# Minibinder variants against glutamyl-tRNA amidotransferase

The target was glutamyl-tRNA amidotransferase from the Terrabacteria group.

Target sequence: MEYQQLQDEIKAAMKARDNHRRDILRQVHTELKAIEVNERREVTEADVDAMLKRVIKQTKETLDGSIKAGNNQERTDTLTEQVAILEGYLPKQVEGEELIALIDAVLADTGAATKKDMGRVMGELTKRTGGNFDKAAAAKELGSKLS

Starting binder sequence: SRYIDRDAKEAVREMQEVARRTDDIDKLEKEAKELIKEVLRRAVDKHGYRPTYRELSNRVKYHAGGDDHAFAILDFAIDDLFTEPDFAPMFRRQ

Here is the predicted structure of the unmutated complex.
């Protein structure tokens, strides 16, 4: 996502009165502005994507805490929406059943059998997806499938 | 800072007044830019003072007093001017 595109999305959210989108995108923008100001360099697409992922992780942690507490459904609903908003700006990852099917195909194609093969299988997953897959889920699935 | 506080307060008051009269966000954004330009010009002309981005944003937020709509419009105007070549020099670095 380009930095200017993020700024345009914030403006669109203000125009639409989409307060939850405005608020979470402004949080991302505030963190990225610090790079431009304090480091005196251009904010890159990689910086924006990395910040989106960081804020998603933080928001998911807060969401998990809100679900566990179970005492504020409005906050839980807002956090759920905000995670979905942020994820919509990232490329869709290979995940879930699609990821499992890909892992099985890679295991079959490579003959990988043991945990010593983990890096080779992850490397092949990276080649087939351009690196756009749920790496944590893949590592967990491979850990259960590799002896 | 004391150099921008009074003018930031006045900019917020005027933004809130305009926002009560119209929901046209394009008009509100245009008005917000002109209000922030005036704050910057007065700080430079009266005091030889250039605020940081954070300083100006914080004073606007303070005076908005929980008015998230007025604050968001003004803060976005500050961000726009901070990155525009003609107005970026009116800010000092953090």

All structures and outcomes here came from computational predictions of the binding interface, not from measurements.

## 1. F82L

The binder's F82, on helix 4, lay against the target's K33 and V37. With leucine there, computed binding went up sharply, and this variant became the baseline. L82 kept both partners, while binder F76 reached target H29 and binder T83 hydrogen-bonded to K33. Some polar contacts were lost, but the smaller side chain may have let the helix settle better.

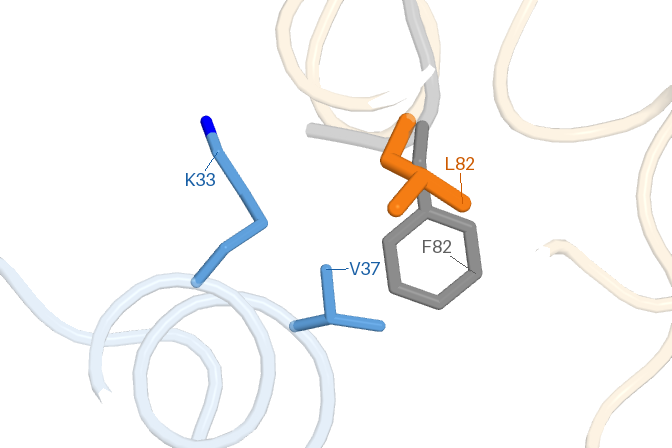
F82L near target K33 and V37, with the old binder laid onto the new pose, the old side chain gray, the new one orange and target residues blue. Here and below, any dashes link polar atoms that lie close in one sampled model; the discussion ignores those that don't recur across predictions.

## 2. L82F/T83I

Binder L82 touched target K33 and V37, and its neighbor T83 hydrogen-bonded to K33 and rested on target E36. The double mutant ranked far lower. F82 kept leucine's partners, but I83, lacking a hydroxyl, only grazed K33 and E36. Restoring phenylalanine could explain the drop by itself, leaving the effect of T83I unclear.

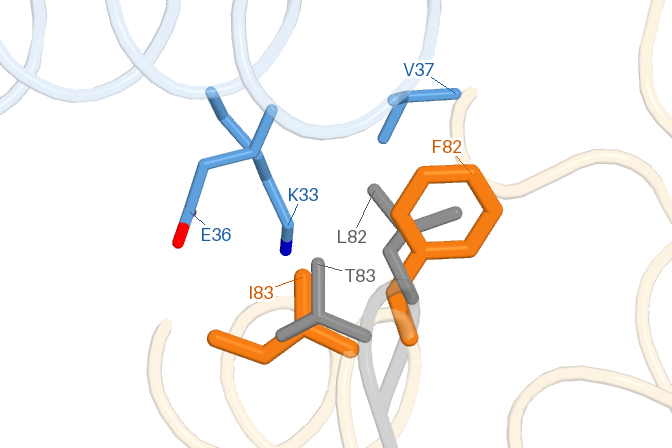
L82F/T83I beside target K33, E36 and V37.

## 3. E29I

On binder helix 2, E29 formed a salt bridge with target K11. Isoleucine left predicted binding essentially unchanged and was not kept. I29 lay against K11, suggesting that nonpolar contact with lysine's carbon chain could roughly replace the charge pair.

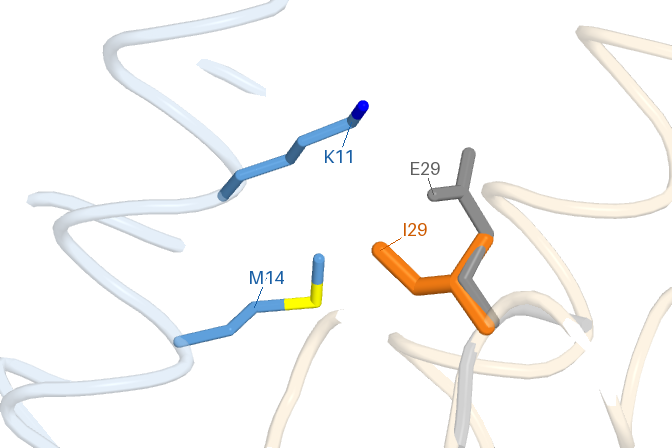
E29I with target K11 and M14.

## 4. F71N

The binder's F71, on helix 4, only brushed target R26. The asparagine variant ranked about level with the baseline, which stayed in place. N71 was just as peripheral, and contacts gained and lost elsewhere may have balanced out.

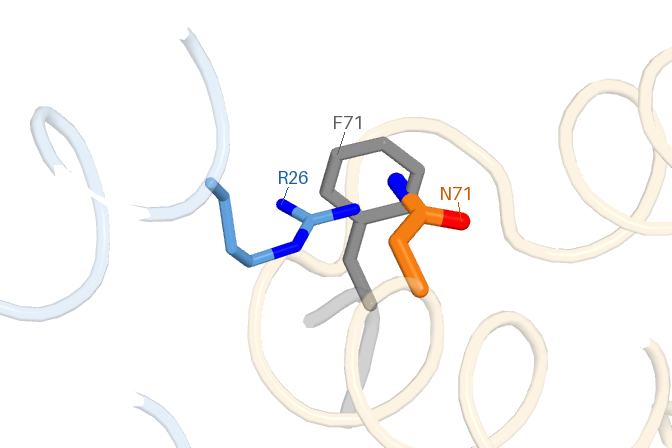
F71N next to target R26.

## 5. H69F/F71Y

Binder H69, also on helix 4, rested against target R17, while F71 skimmed target R26. Together, these mutations were expected to reduce affinity greatly. F69 left R17 and made only faint contact with target M14, and Y71 stayed marginal. Losing the R17 contact was a plausible cause, though neither mutation was tested alone.

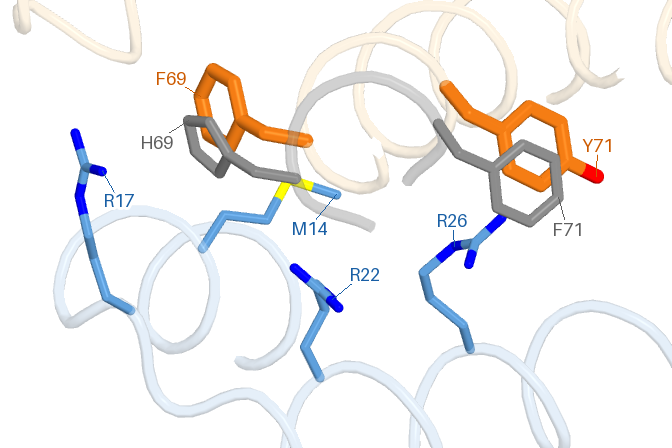
H69F/F71Y among target M14, R17, R22 and R26.

## 6. H69D

This mutation put a negative charge where binder H69 met target R17. Computed binding went down steeply. D69 formed salt bridges with target R17 and R22, but binder F76 lost target Q7 and binder T83 lost its hydrogen bond to target K33. The new charge pairs perhaps failed to repay those losses and the cost of stripping water from a carboxylate.

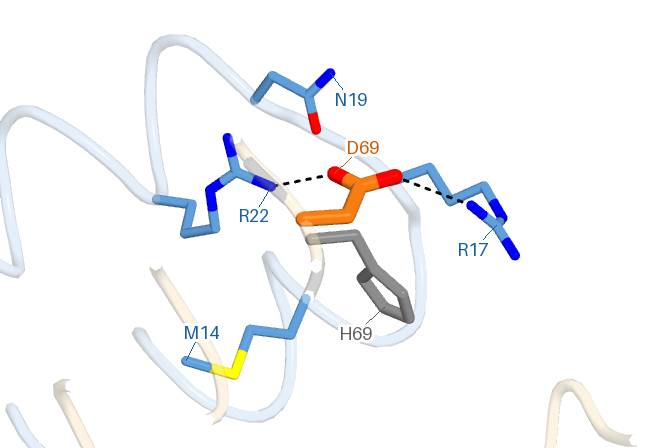
H69D with target M14, R17, N19 and R22.

## 7. L82W

Tryptophan replaced the binder leucine that sat against target K33 and V37. The variant was predicted to bind much worse. W82 held V37 but not K33, and binder F76 and D79 lost interactions with target H29. Since phenylalanine also trailed leucine, this site seemed poorly suited to bulky rings.

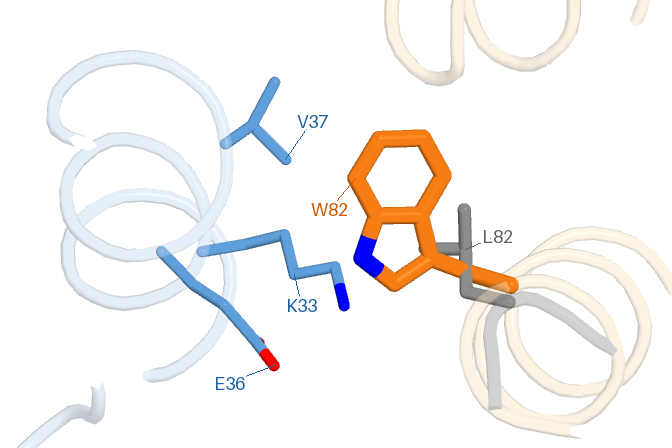
L82W near target K33, E36 and V37, with the old binder laid onto the new pose.

## 8. I73L

Binder I73, on helix 4, made only glancing contact with target M14. Its isomer leucine ranked far lower. L73 pressed more closely on M14, but binder D79 lost a backbone hydrogen bond with target K33. Moving the side chain's branch point may have shifted how the helix sat.

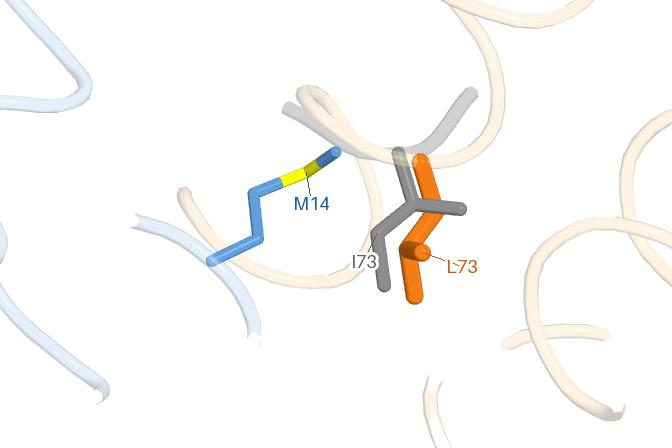
I73L beside target M14.

## 9. H69E/A72D

Binder H69 touched target R17, and A72, a helical turn away, lay against target R22 and R26. Making both acidic was expected to reduce affinity severely. The complex could not be modelled reliably, so no contacts could explain the result. As with H69D, nearby arginines were no guarantee that an acid would help.

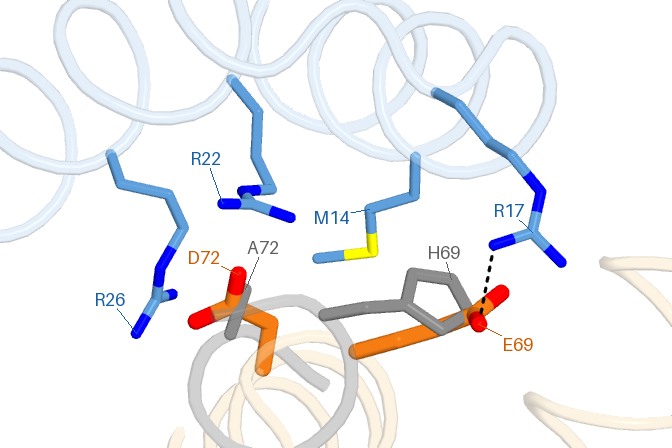
H69E/A72D with target M14, R17, R22 and R26.

## 10. I73V

Valine shortened binder I73, which lightly touched target M14. This variant was predicted to bind worse. V73 made the same faint contact, so the contacts did not explain the decline.

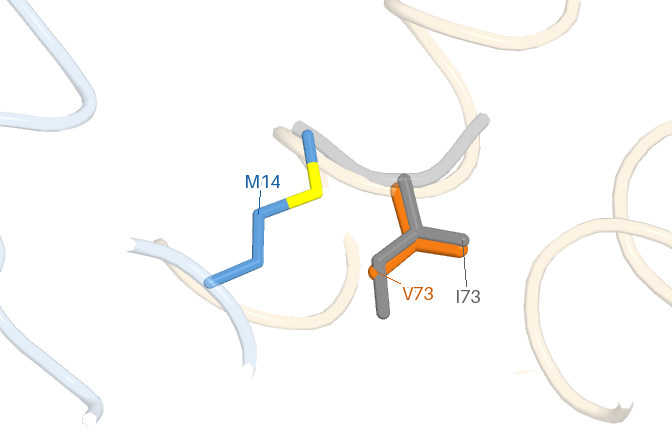
I73V next to target M14.

## 11. A19I/A72N

Binder A19, on helix 1, had no consistent target partner, whereas A72 sat against target R22 and R26. The pair ranked higher, and both mutations entered the baseline. I19 just reached target R17, and N72 kept R22 while hydrogen-bonding to R26.

Elsewhere, binder H69 gained a hydrogen bond to R17 and binder D79 a salt bridge to R26, although binder D23 lost its bridge to R17. A neutral amide may suit this arginine-rich patch, but the gain could not be assigned to either mutation.

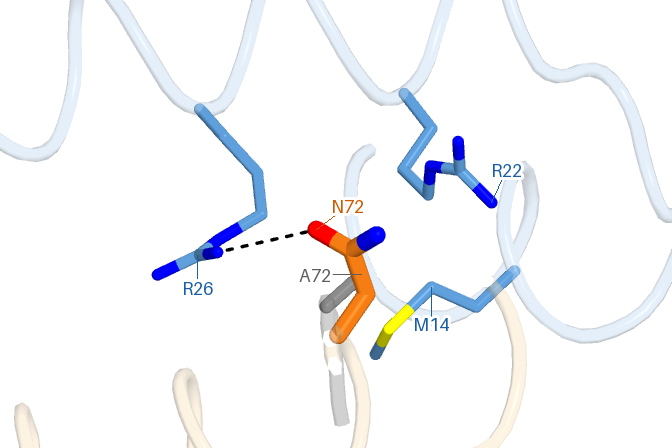
A72N among target M14, R22 and R26.

## 12. N72S/T83S

Binder N72 engaged target R22 and R26, and binder T83 engaged target K33 and E36. With serine at both positions, computed binding fell a long way. No dependable bound arrangement emerged. Serine can still hydrogen-bond, so lost reach or bulk might have mattered, but there were no contacts to confirm this.

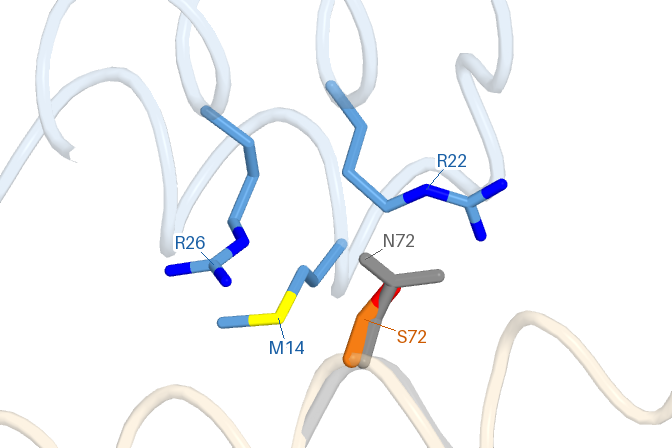
N72S with target M14, R22 and R26.

## 13. F76I

The ring of binder F76, on helix 4, nestled among target Q7, I10, K11, M14 and H29. Isoleucine ranked far below it. I76 touched only target M14 and R26, suggesting that a short, branched side chain could not span the same surface.

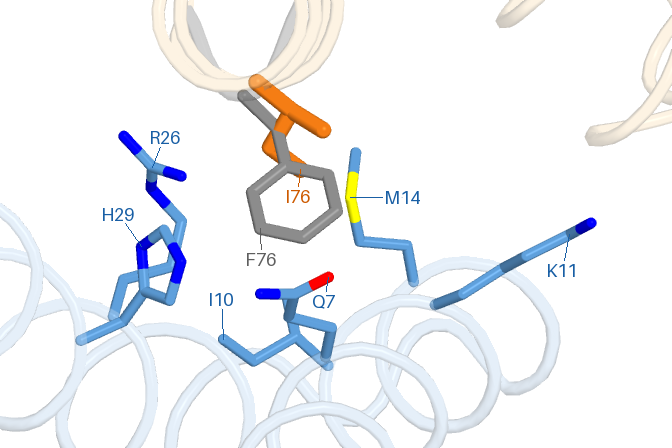
F76I amid target Q7, I10, K11, M14, R26 and H29.

## 14. F76Q

Flexible, polar glutamine replaced the same binder ring between target Q7, I10, K11, M14 and H29. Predicted binding was much worse. Q76 retained only M14, and binder I25 lost its hold on K11 and M14. An amide was probably a poor substitute for a broad nonpolar face.

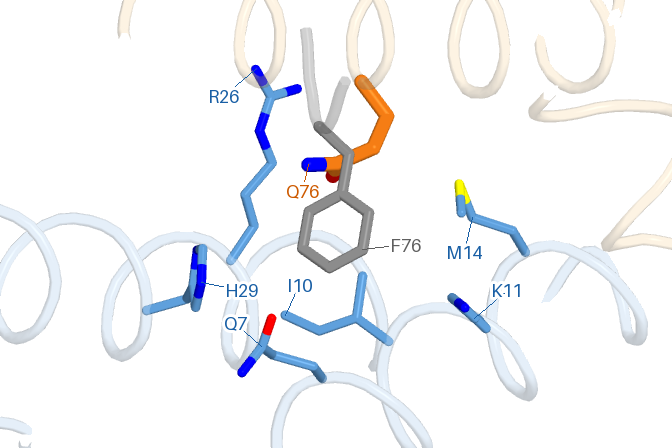
F76Q with target Q7, I10, K11, M14, R26 and H29.

## 15. D75E

Binder D75, on helix 4, lay against target R26 and formed a salt bridge with it. Lengthening it to glutamate was expected to reduce affinity substantially. E75 kept the bridge but lost the close packing, and binder N72 lost its hydrogen bond to R26. With charge unchanged, geometry was the likely cause.

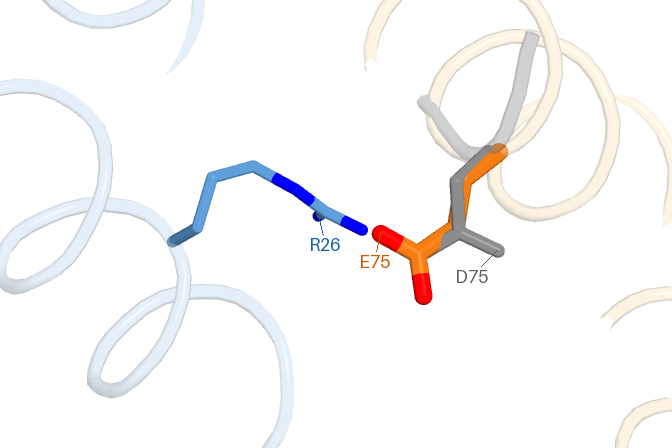
D75E beside target R26.

## 16. H69W/D79W

Binder H69 hydrogen-bonded to target R17. Farther along helix 4, D79 paired with target R26, touched H29 and shared a backbone hydrogen bond with K33. Computed binding went down heavily with tryptophan at both sites.

W69 lay on target M14 and R17, and W79 on target T30 and K33, keeping the backbone bond. However, binder I25 and D26 lost contacts with target K11, and binder F76 lost target Q7. The large rings, separately or together, may have displaced the rest of the interface.

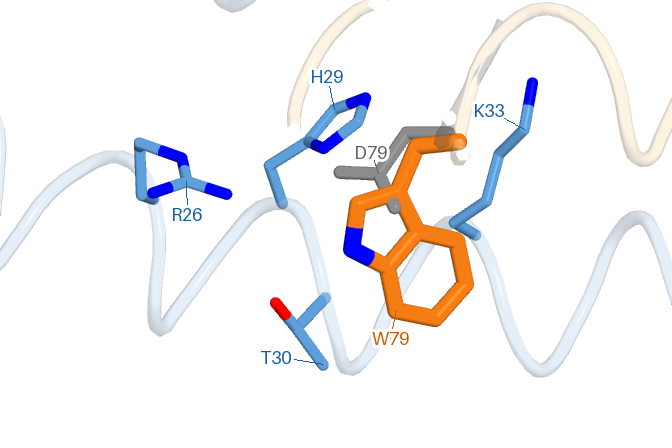
D79W near target R26, H29, T30 and K33.

## 17. F76L

Leucine took the place of binder F76, which contacted target Q7, I10, K11, M14 and H29. The variant ranked far lower. L76 reached only M14, and binder I25 and D26 lost contacts with K11. As with isoleucine, hydrophobicity apparently was not enough without the ring's size and shape.

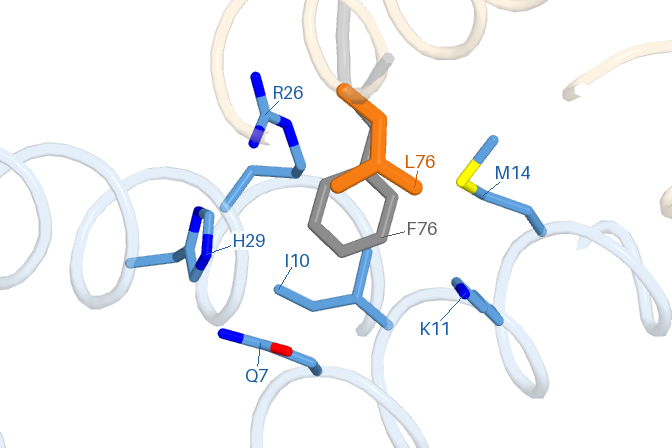
F76L among target Q7, I10, K11, M14, R26 and H29.

## 18. D79L

Binder D79 had a salt bridge to target R26, contact with H29 and a backbone hydrogen bond with K33. Leucine was expected to enhance affinity and joined the baseline. L79 gave up the bridge, kept the backbone bond and lay against both H29 and K33.

Target R26 gained contacts with binder Y53 and F71, though it lost its hydrogen bond to binder N72. A medium-sized nonpolar group probably suited the histidine ring and lysine's carbon chain better than a carboxylate did.

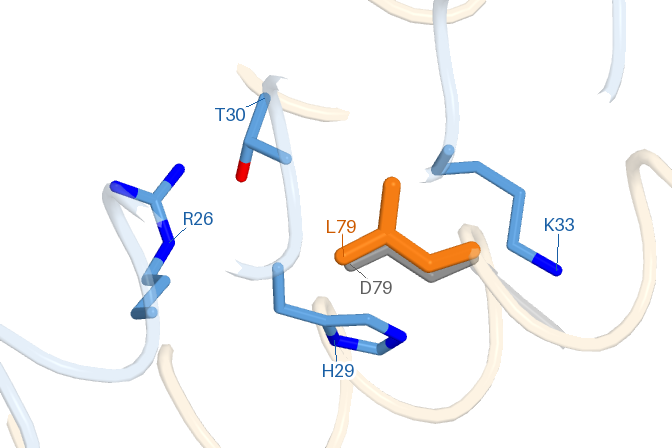
D79L near target R26, H29, T30 and K33.

## The best design and what the predictions favored

The best design carried A19I/A72N/D79L/F82L. Its interface was modelled with confidence, and it was predicted to bind far better than the start.

Final binder sequence: SRYIDRDAKEAVREMQEVIRRTDDIDKLEKEAKELIKEVLRRAVDKHGYRPTYRELSNRVKYHAGGDDHAFNILDFAILDLLTEPDFAPMFRRQ

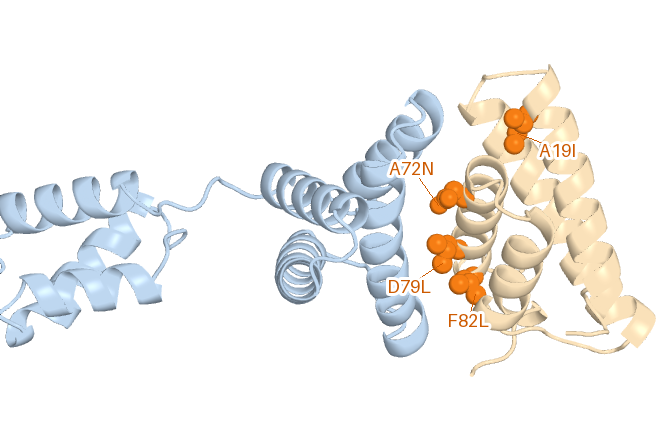
The whole final complex, with the target pale blue, the binder pale orange and side chains that differ from the start as orange spheres.

Binder helix 4 carried most of the interface. The predictions favored phenylalanine at 76, spanning the target patch around I10, M14 and H29, and leucines at 79 and 82 beside target K33. Isoleucine was preferred at 73, next to M14. Facing the target's arginines, they favored histidine at 69 against R17 and a short acid at 75 against R26.

Support for binder N72, I19 and the hydrogen-bonding T83 came only from paired mutations. On helix 2, I25 covered target M14 and K15, while D26 and E29 paired with target K11. Binder positions 29 and 71 each tolerated a change in polarity.

The predictions disfavored aromatic rings at 82, smaller or polar replacements at 76, a longer acid at 75, an acid at 69 and even conservative changes at 73. Overall, they appeared to reward side chains that fitted the available space more than added bulk or extra salt bridges.